# Editing a minibinder against a DUF4411 family protein

The target is a DUF4411 family protein from Burkholderiaceae.

Target sequence: MYLLDTNIFIEAQNRYYANDICPGFWHWLDDANERGLVASISEVYEELVRGSDALSDWTKARQGSGWFLDVTDDETQSLFAEVIQHIESIERYTRPNKDKFIGGADPWLIAKARTMGWNIATHEEFSENSKMVKIPNVCRDFGVSTRSTFDVLRELRASFAWAKAA

Starting binder sequence: SEKEELKELLRELEELYAENPDDPRLKRMIKKAKYYLKRAERNGDDVEEEIEAMKRMTEIFIRRFRKRNQ

Co-folded model of the target and the binder:
Amino acid sequence: MYLLDTNIFIEAQNRYYANDICPGFWHWLDDANERGLVASISEVYEELVRGSDALSDWTKARQGSGWFLDVTDDETQSLFAEVIQHIESIERYTRPNKDKFIGGADPWLIAKARTMGWNIATHEEFSENSKMVKIPNVCRDFGVSTRSTFDVLRELRASFAWAKAA
Amino acid sequence: SEKEELKELLRELEELYAENPDDPRLKRMIKKAKYYLKRAERNGDDVEEEIEAMKRMTEIFIRRFRKRNQ
């Protein structure tokens, strides 16, 4: 099971699976969500709806569904505090980079994934000496596994086909 | 104290909410701040690190909320 970060959705729409080119990807995502295999969180919802595009429309249509999970449960809030303390303890991260991470969805996503025992889908890559806070780096310290969109599709045996109009 | 500072931030969030009723971002942030304040009341200094983290997140949220144009 996988929690998707903001950039998974953005890159799917803007680079790999644009809704006008590959609507099957988006239908498949909904099916996977209905089956309890993929989801995201309310904080990712808020990042996605800031746009004025098809992705924003897709996202708004799923407000109140099983797609964007709440993060205000006790275990998640406690783990969020641990993630923040961990980030604050790392001197290599600059103050602006810490602030950017804290103010976004990512620490909540990591805390929720840990609460649920789920993986995180992200295209960010581990980087031992990064001055930027990166999801895979934090996930390693919290026992959360990361996957790309491609890994998710392969592991869940997704298949998309072109259909010739009759 | 960190608890008292978070209380001040909660009042500020509630003022923003009065100006922006039913904003889901404000609603969620208020729920988080209230949660950590309740924990501080029950647990005292044992949760100071959690309160400091929530205070900091709330400060960043308010700054960003106001900057976005209000």

All structures and effects on binding described here are computed rather than measured.

## Charged and polar contacts along helices 2 and 3

The first candidate is K31S: predicted binding deteriorates sharply versus the starting design. Lys31, on the binder's helix 2, rests against the target's Thr72 and hydrogen bonds to it. With serine there, the binder has no reliable predicted placement. Serine can also form hydrogen bonds, but it is much shorter, so lysine's reach may be what matters. The starting design remains the running best.

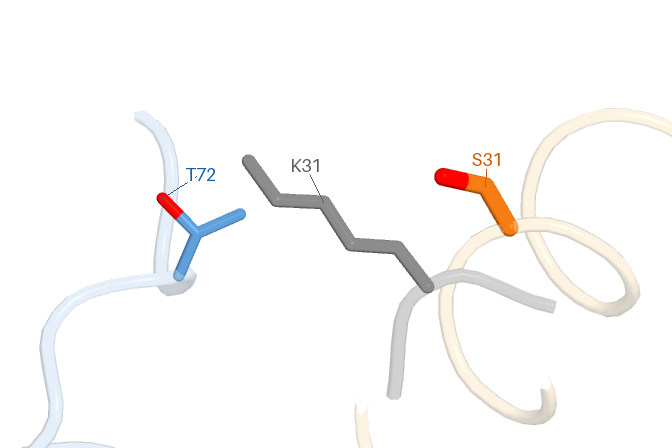
K31S beside the target's Thr72, with the old side chain in gray, the new one in orange and the target in blue. Only one of the repeated predictions is pictured each time, with dashes for its possible hydrogen bonds; some don't hold up in repeat predictions, and the text doesn't count them.

Following R28E/Y35K/R56Y, predicted binding is greatly reduced. In the running best, the binder's Arg28 forms salt bridges with the target's Glu43 and Glu46, its Tyr35 lies against target Asp74 and Gln77, and its Arg56, on helix 3, pairs with target Glu88 and Asp99. The variant cannot be placed with confidence. A glutamate facing acidic residues could well be repelled, but its effect cannot be separated from those of the other edits.

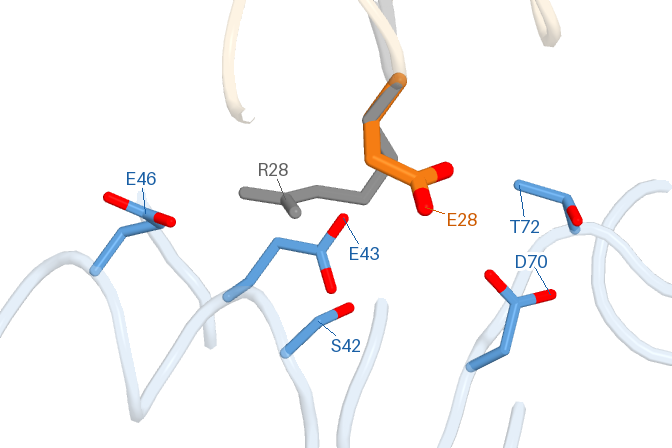
R28E laid onto the earlier design's pose, near target Ser42, Glu43, Glu46 and Thr72.

For the E49I/R56I/M57Q variant, modelled binding deteriorates. All three edits sit on binder helix 3. Ile49 settles against target Gln85, which the glutamate only grazed, and Ile56 trades arginine's salt bridges for packing on target Ile84 and Glu88. Binder Met57 had nestled among target Phe80, Ile102 and Trp108; glutamine keeps the Phe80 contact and hydrogen bonds to Trp108 and the Ile102 backbone. The binder also shifts, and its Lys31 loses the hydrogen bond to target Thr72. The new contacts apparently do not repay the combined cost.

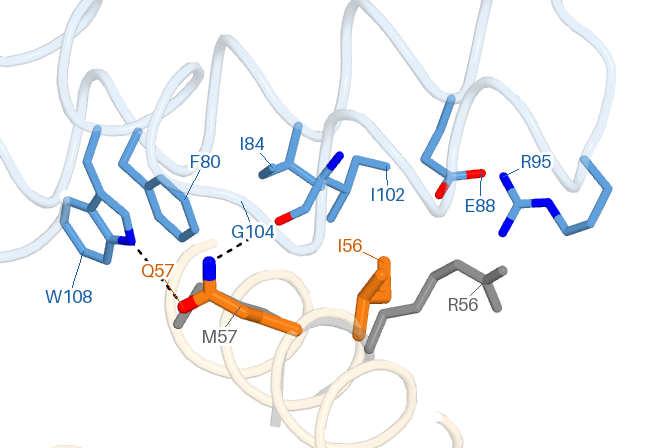
M57Q and R56I with target residues including Phe80, Ile84, Glu88, Ile102 and Trp108.

R28N/K32L/E49Y in the binder is predicted to weaken binding severely, leaving no dependable bound arrangement. The edits take two positive charges off helix 2 and put a bulky ring near target Gln85. Binder Lys32 had formed a salt bridge with target Glu43 while touching Thr72, Gln77 and Trp108. Leucine offers hydrocarbon for packing but no charge, which is one possible source of the loss.

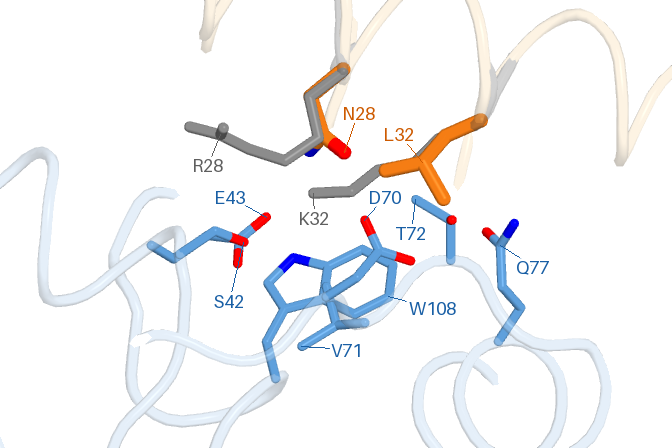
R28N and K32L laid onto the earlier design's pose, with target Glu43, Thr72, Gln77 and Trp108 among the residues shown.

R28S/E49D/E50D renders the binder far less sticky toward the target in the prediction. Every edit shortens a side chain: binder Arg28 had reached target Glu43 and Glu46, Glu49 had brushed target Gln85, and Glu50 had leaned on target Ala81. Aspartate keeps glutamate's charge but is less comfortable in a helix, so helix 3 may suffer too. Without a trustworthy pose, the cause stays open.

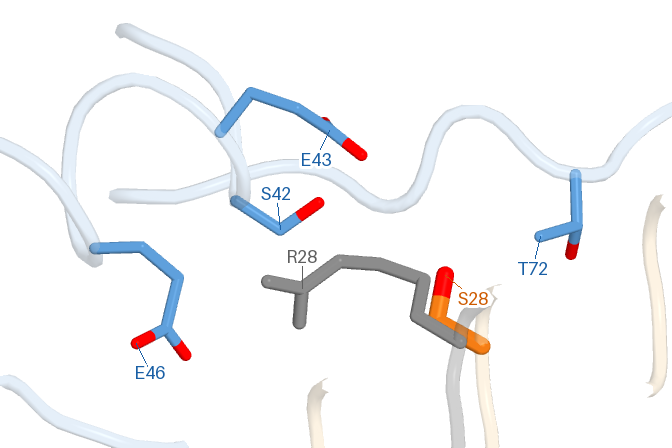
R28S with target Ser42, Glu43, Glu46 and Thr72.

## Around the target's Gln77 and Gly103

Next comes Y36E/M54Q/R56Y: computed binding falls far below the running best, and the binder's position becomes uncertain. Its Tyr36 had hydrogen bonded to the backbone of target Gln77 and covered Ala81, while its Arg56 had supplied salt bridges. Binder Met54 has no consistent target contact here, although making it polar could disturb the binder's own packing. Both candidates containing R56Y have fared badly, but neither isolates it.

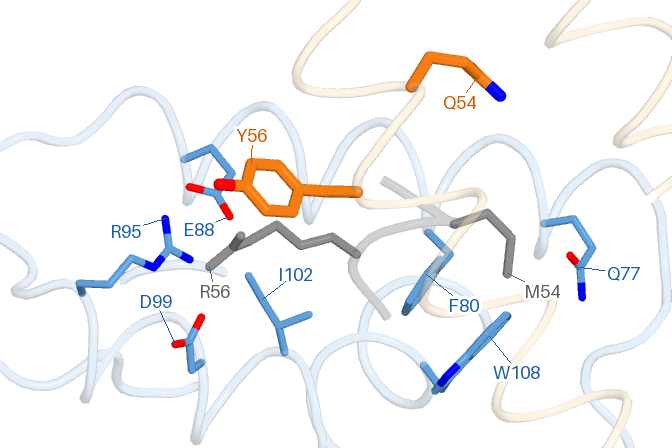
R56Y and M54Q with target residues including Phe80, Glu88, Asp99 and Trp108.

Following Y35F/Y36I/R64I, predicted binding is much reduced, with no convincing pose. On binder helix 2, position 35 loses its hydroxyl and position 36 loses the tyrosine that reached the target's Gln77 backbone. On helix 3, isoleucine cannot replace the hydrogen bond from Arg64 to the backbone of target Gly103. Removing several polar groups together may be too much, though no single edit can be blamed.

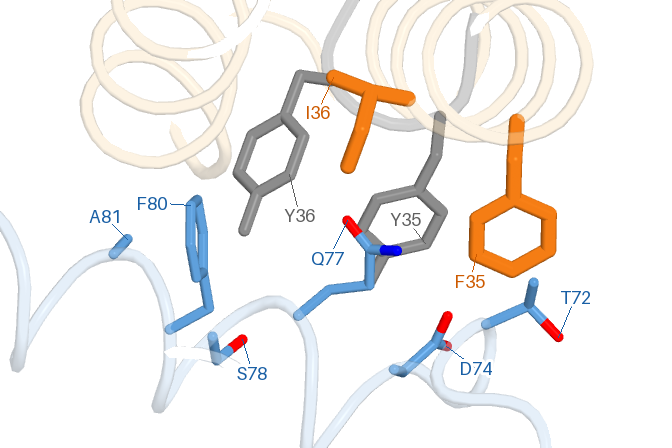
Y35F and Y36I with target residues including Asp74, Gln77 and Ala81.

For the R25K/Y35K/R64E variant, binding is expected to deteriorate. Binder position 25, which lay against target Glu46, keeps its positive charge. Position 35 gives up its ring beside target Asp74 and Gln77, and position 64 becomes an acid unable to donate a hydrogen bond to target Gly103. Either loss could matter, but the predicted placement is too uncertain to tell. The starting design is still the running best.

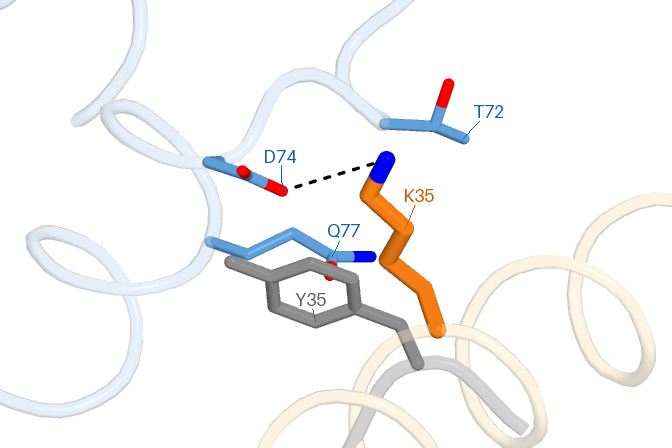
Y35K with target Thr72, Asp74 and Gln77.

E19A/Y36V/E52R in the binder strengthens predicted binding, and all three edits are carried forward. Val36 only grazes target Gln77, so the tyrosine's hydrogen bond appears dispensable. Binder positions 19, on helix 1, and 52, on helix 3, make no steady target contact before or after. Elsewhere, binder Lys31 exchanges its hydrogen bond to target Thr72 for a salt bridge with Asp70.

These contacts do not clearly explain the gain. One possibility is that removing two glutamates and adding an arginine suits a target surface rich in acidic residues.

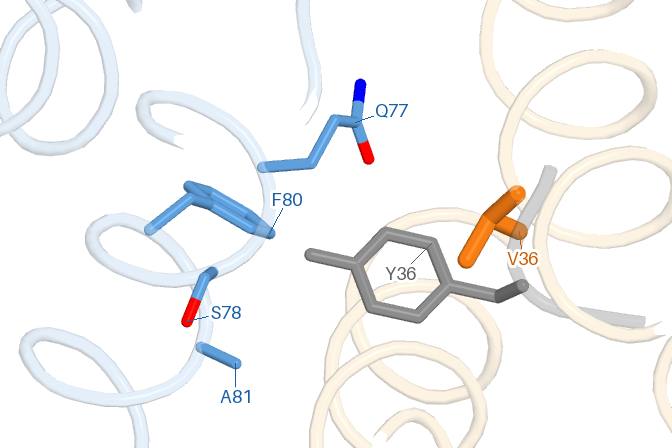
Y36V with target Gln77, Ser78, Phe80 and Ala81.

## The target helix from Ser42 to Arg50

R28N alone renders the binder stickier in the prediction and joins the running best. Binder Arg28 had been hydrogen bonding to target Ser42 and pairing with Glu46. The compact, neutral asparagine instead hydrogen bonds to target Glu43, and binder Lys32 gains contact with target Val71. A smaller side chain may let helix 2 sit more comfortably. The result also moves suspicion for the R28N/K32L/E49Y loss toward the other two edits, although the background has since changed.

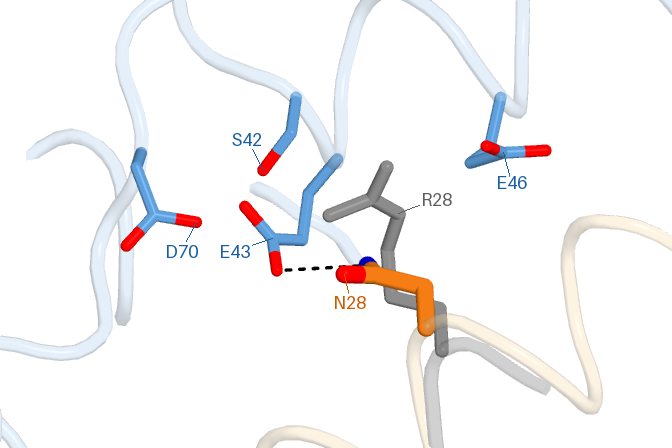
R28N with target Ser42, Glu43, Glu46 and Asp70.

Next is D46A/R68Q: predicted binding improves over the running best, and both edits are kept. Arg68, near the end of binder helix 3, had been close to the target's Arg50, a like charge. Glutamine makes no lasting contact, so relief of that repulsion is a reasonable inference. Binder position 46 has no steady target contact in either form, but losing its negative charge or gaining a helix-friendly alanine could also contribute.

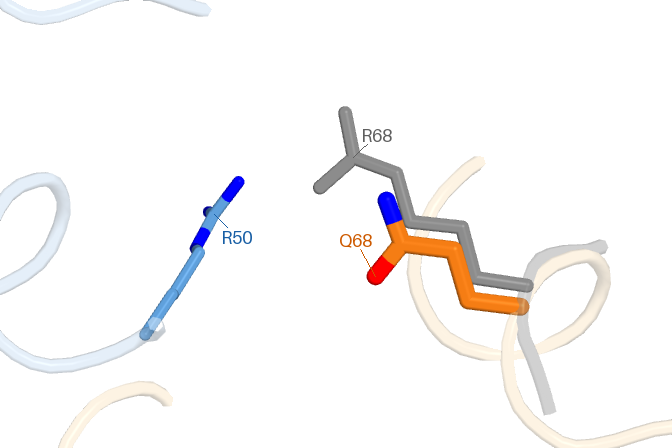
R68Q with target Arg50.

Following P24Y/R39H, predicted binding is essentially unaltered. Early in binder helix 2, Tyr24 lies against target Tyr45 and Glu46, where proline had hardly reached Glu46. Farther along, His39 still touches target Asp74 but loses arginine's salt bridge to it and the contact with Gln77. A gain and a loss may cancel, or neither may matter much. The edits are not retained.

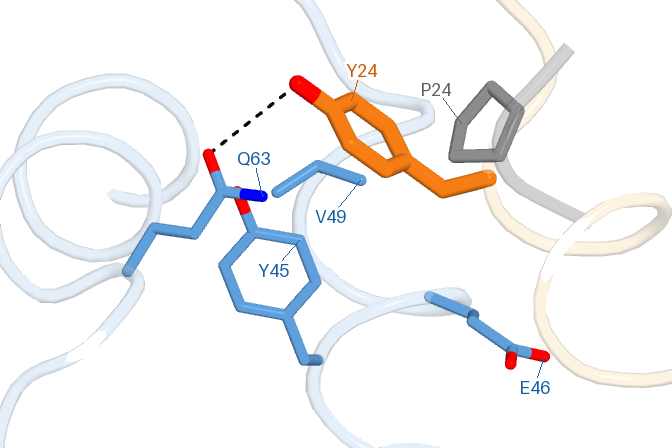
P24Y with target Tyr45, Glu46, Val49 and Gln63.

## The patch around the target's Trp108 and its rim

For the Y35F/R56I/M57N variant, binding is expected to improve, making it the running best. Binder Phe35 keeps a ring against target Asp74 and Gln77 while giving up tyrosine's hydrogen bonding to Asp74. Binder Ile56 maintains packing on target Ile102, shedding both a salt bridge with Asp99 and a like-charge encounter with Arg95. Binder Asn57 replaces methionine's packing on target Phe80 and Trp108 with hydrogen bonds to Trp108 and the Ile102 backbone. The pose shifts, and binder Arg25 gains a salt bridge with target Glu46 as binder Lys31 and Arg39 lose theirs.

Glutamine at binder position 57 made the same hydrogen bonds in a candidate that lost ground, also alongside R56I. Those bonds alone therefore cannot explain the result. Asparagine's shorter reach may fit better, or the accompanying edits may make the difference.

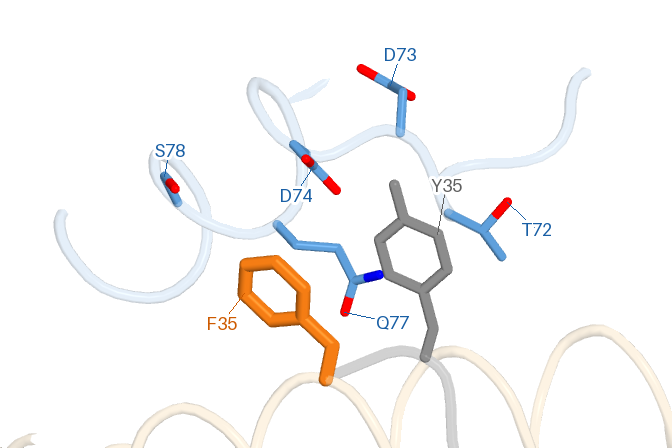
Y35F with target Thr72, Asp73, Asp74, Gln77 and Ser78.

R39Y/E49I/R66L in the binder weakens predicted binding. Binder Arg39 had only skimmed target Ala81, and tyrosine finds no steady partner; position 66 has none before or after. Ile49 keeps contact with target Glu88 while removing a like-charge pairing, and binder Glu50 gains a hydrogen bond to target Gln85. These changes look favorable, so the contacts do not explain the decline.

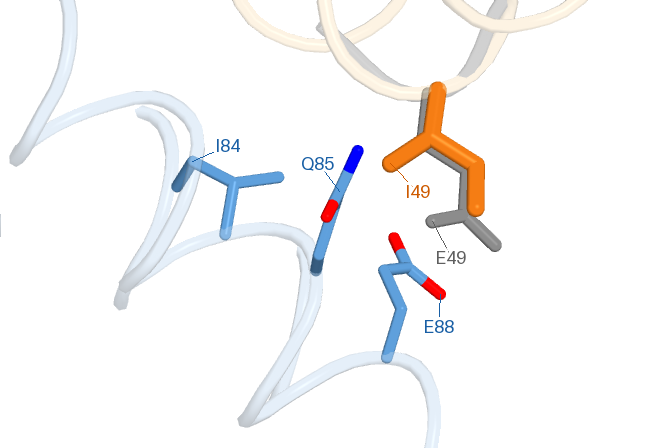
E49I with target Ile84, Gln85 and Glu88.

K38R/R39Y/E49I renders the binder far less sticky than the running best in the prediction. Binder positions 39, 49 and 50 behave as in the previous candidate, and position 38 on helix 2 has no regular target contact as either lysine or arginine. The shared R39Y/E49I pair is a natural suspect, but the contacts do not account for the larger drop.

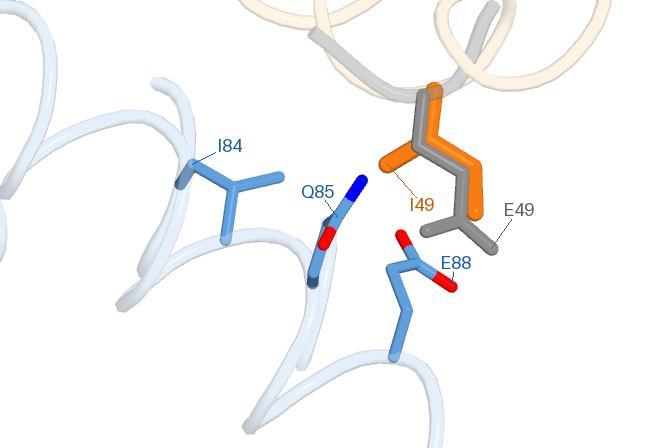
E49I in this candidate, beside target Ile84, Gln85 and Glu88.

Then comes K32S: predicted binding deteriorates steeply versus the running best, and no reliable pose remains. Binder Lys32 pairs with target Glu43 and also lies against Trp108. Lysine suits such a site because it carries a charge at the end of a long hydrocarbon chain. Serine has neither the charge nor the reach, which fits this loss and the earlier one involving uncharged leucine.

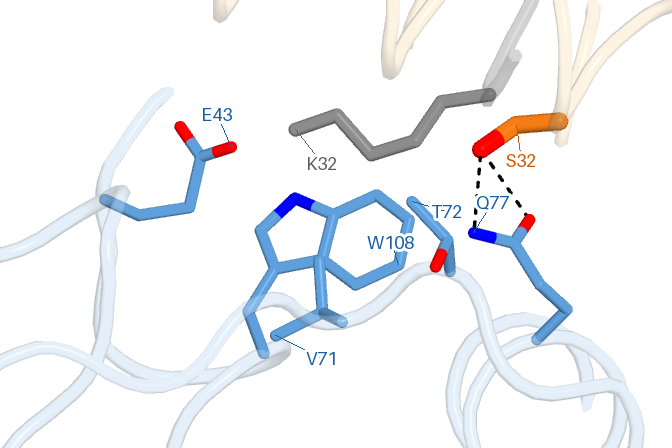
K32S with target Glu43, Val71, Thr72, Gln77 and Trp108.

## The interface as a whole

The overall best is the Y35F/R56I/M57N candidate, which also carries E19A/Y36V/E52R, R28N and D46A/R68Q. Its predicted binding is far better than the starting design's, and its interface is modelled with confidence.

Final binder sequence: SEKEELKELLRELEELYAANPDDPRLKNMIKKAKFVLKRAERNGDAVEEEIRAMKINTEIFIRRFRKQNQ

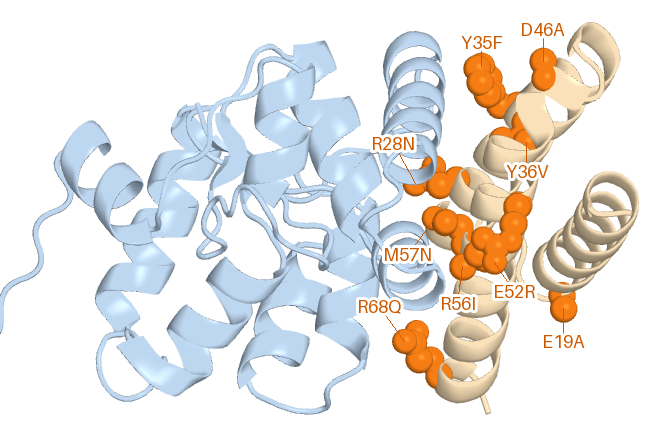
The final complex, with the target in pale blue, the binder in pale orange and side chains that differ from the start as orange spheres.

On binder helix 2, the predictions most clearly favor lysines at positions 31 and 32, the first against target Thr72 and the second spanning target Glu43 and Trp108. They prefer asparagine to arginine at binder position 28, which ends up against target Thr72. With less direct support, they favor a positive residue at 25 facing target Glu46 and an aromatic ring at 35 over target Asp74 and Gln77.

On binder helix 3, the favored design presents a largely nonpolar face: Ala53 meets target Phe80 and Ile84, Met54 meets target Trp108, Ile56 meets target Ile102, and Ile60 meets target Gly103. Within that face, a short amide at 57 hydrogen bonds to target Trp108 and the Ile102 backbone. At its edge, binder Arg52 now pairs with target Asp99, despite sitting near Arg95. The edits on this helix are supported only in combination.

The predictions argue against shortening binder Lys31 or Lys32 to serine. More tentatively, they disfavor an acid at binder position 28, lysine at 35, tyrosine at 56, replacing Arg64, the R39Y/E49I pair, and a positive charge at 68 beside the target's Arg50.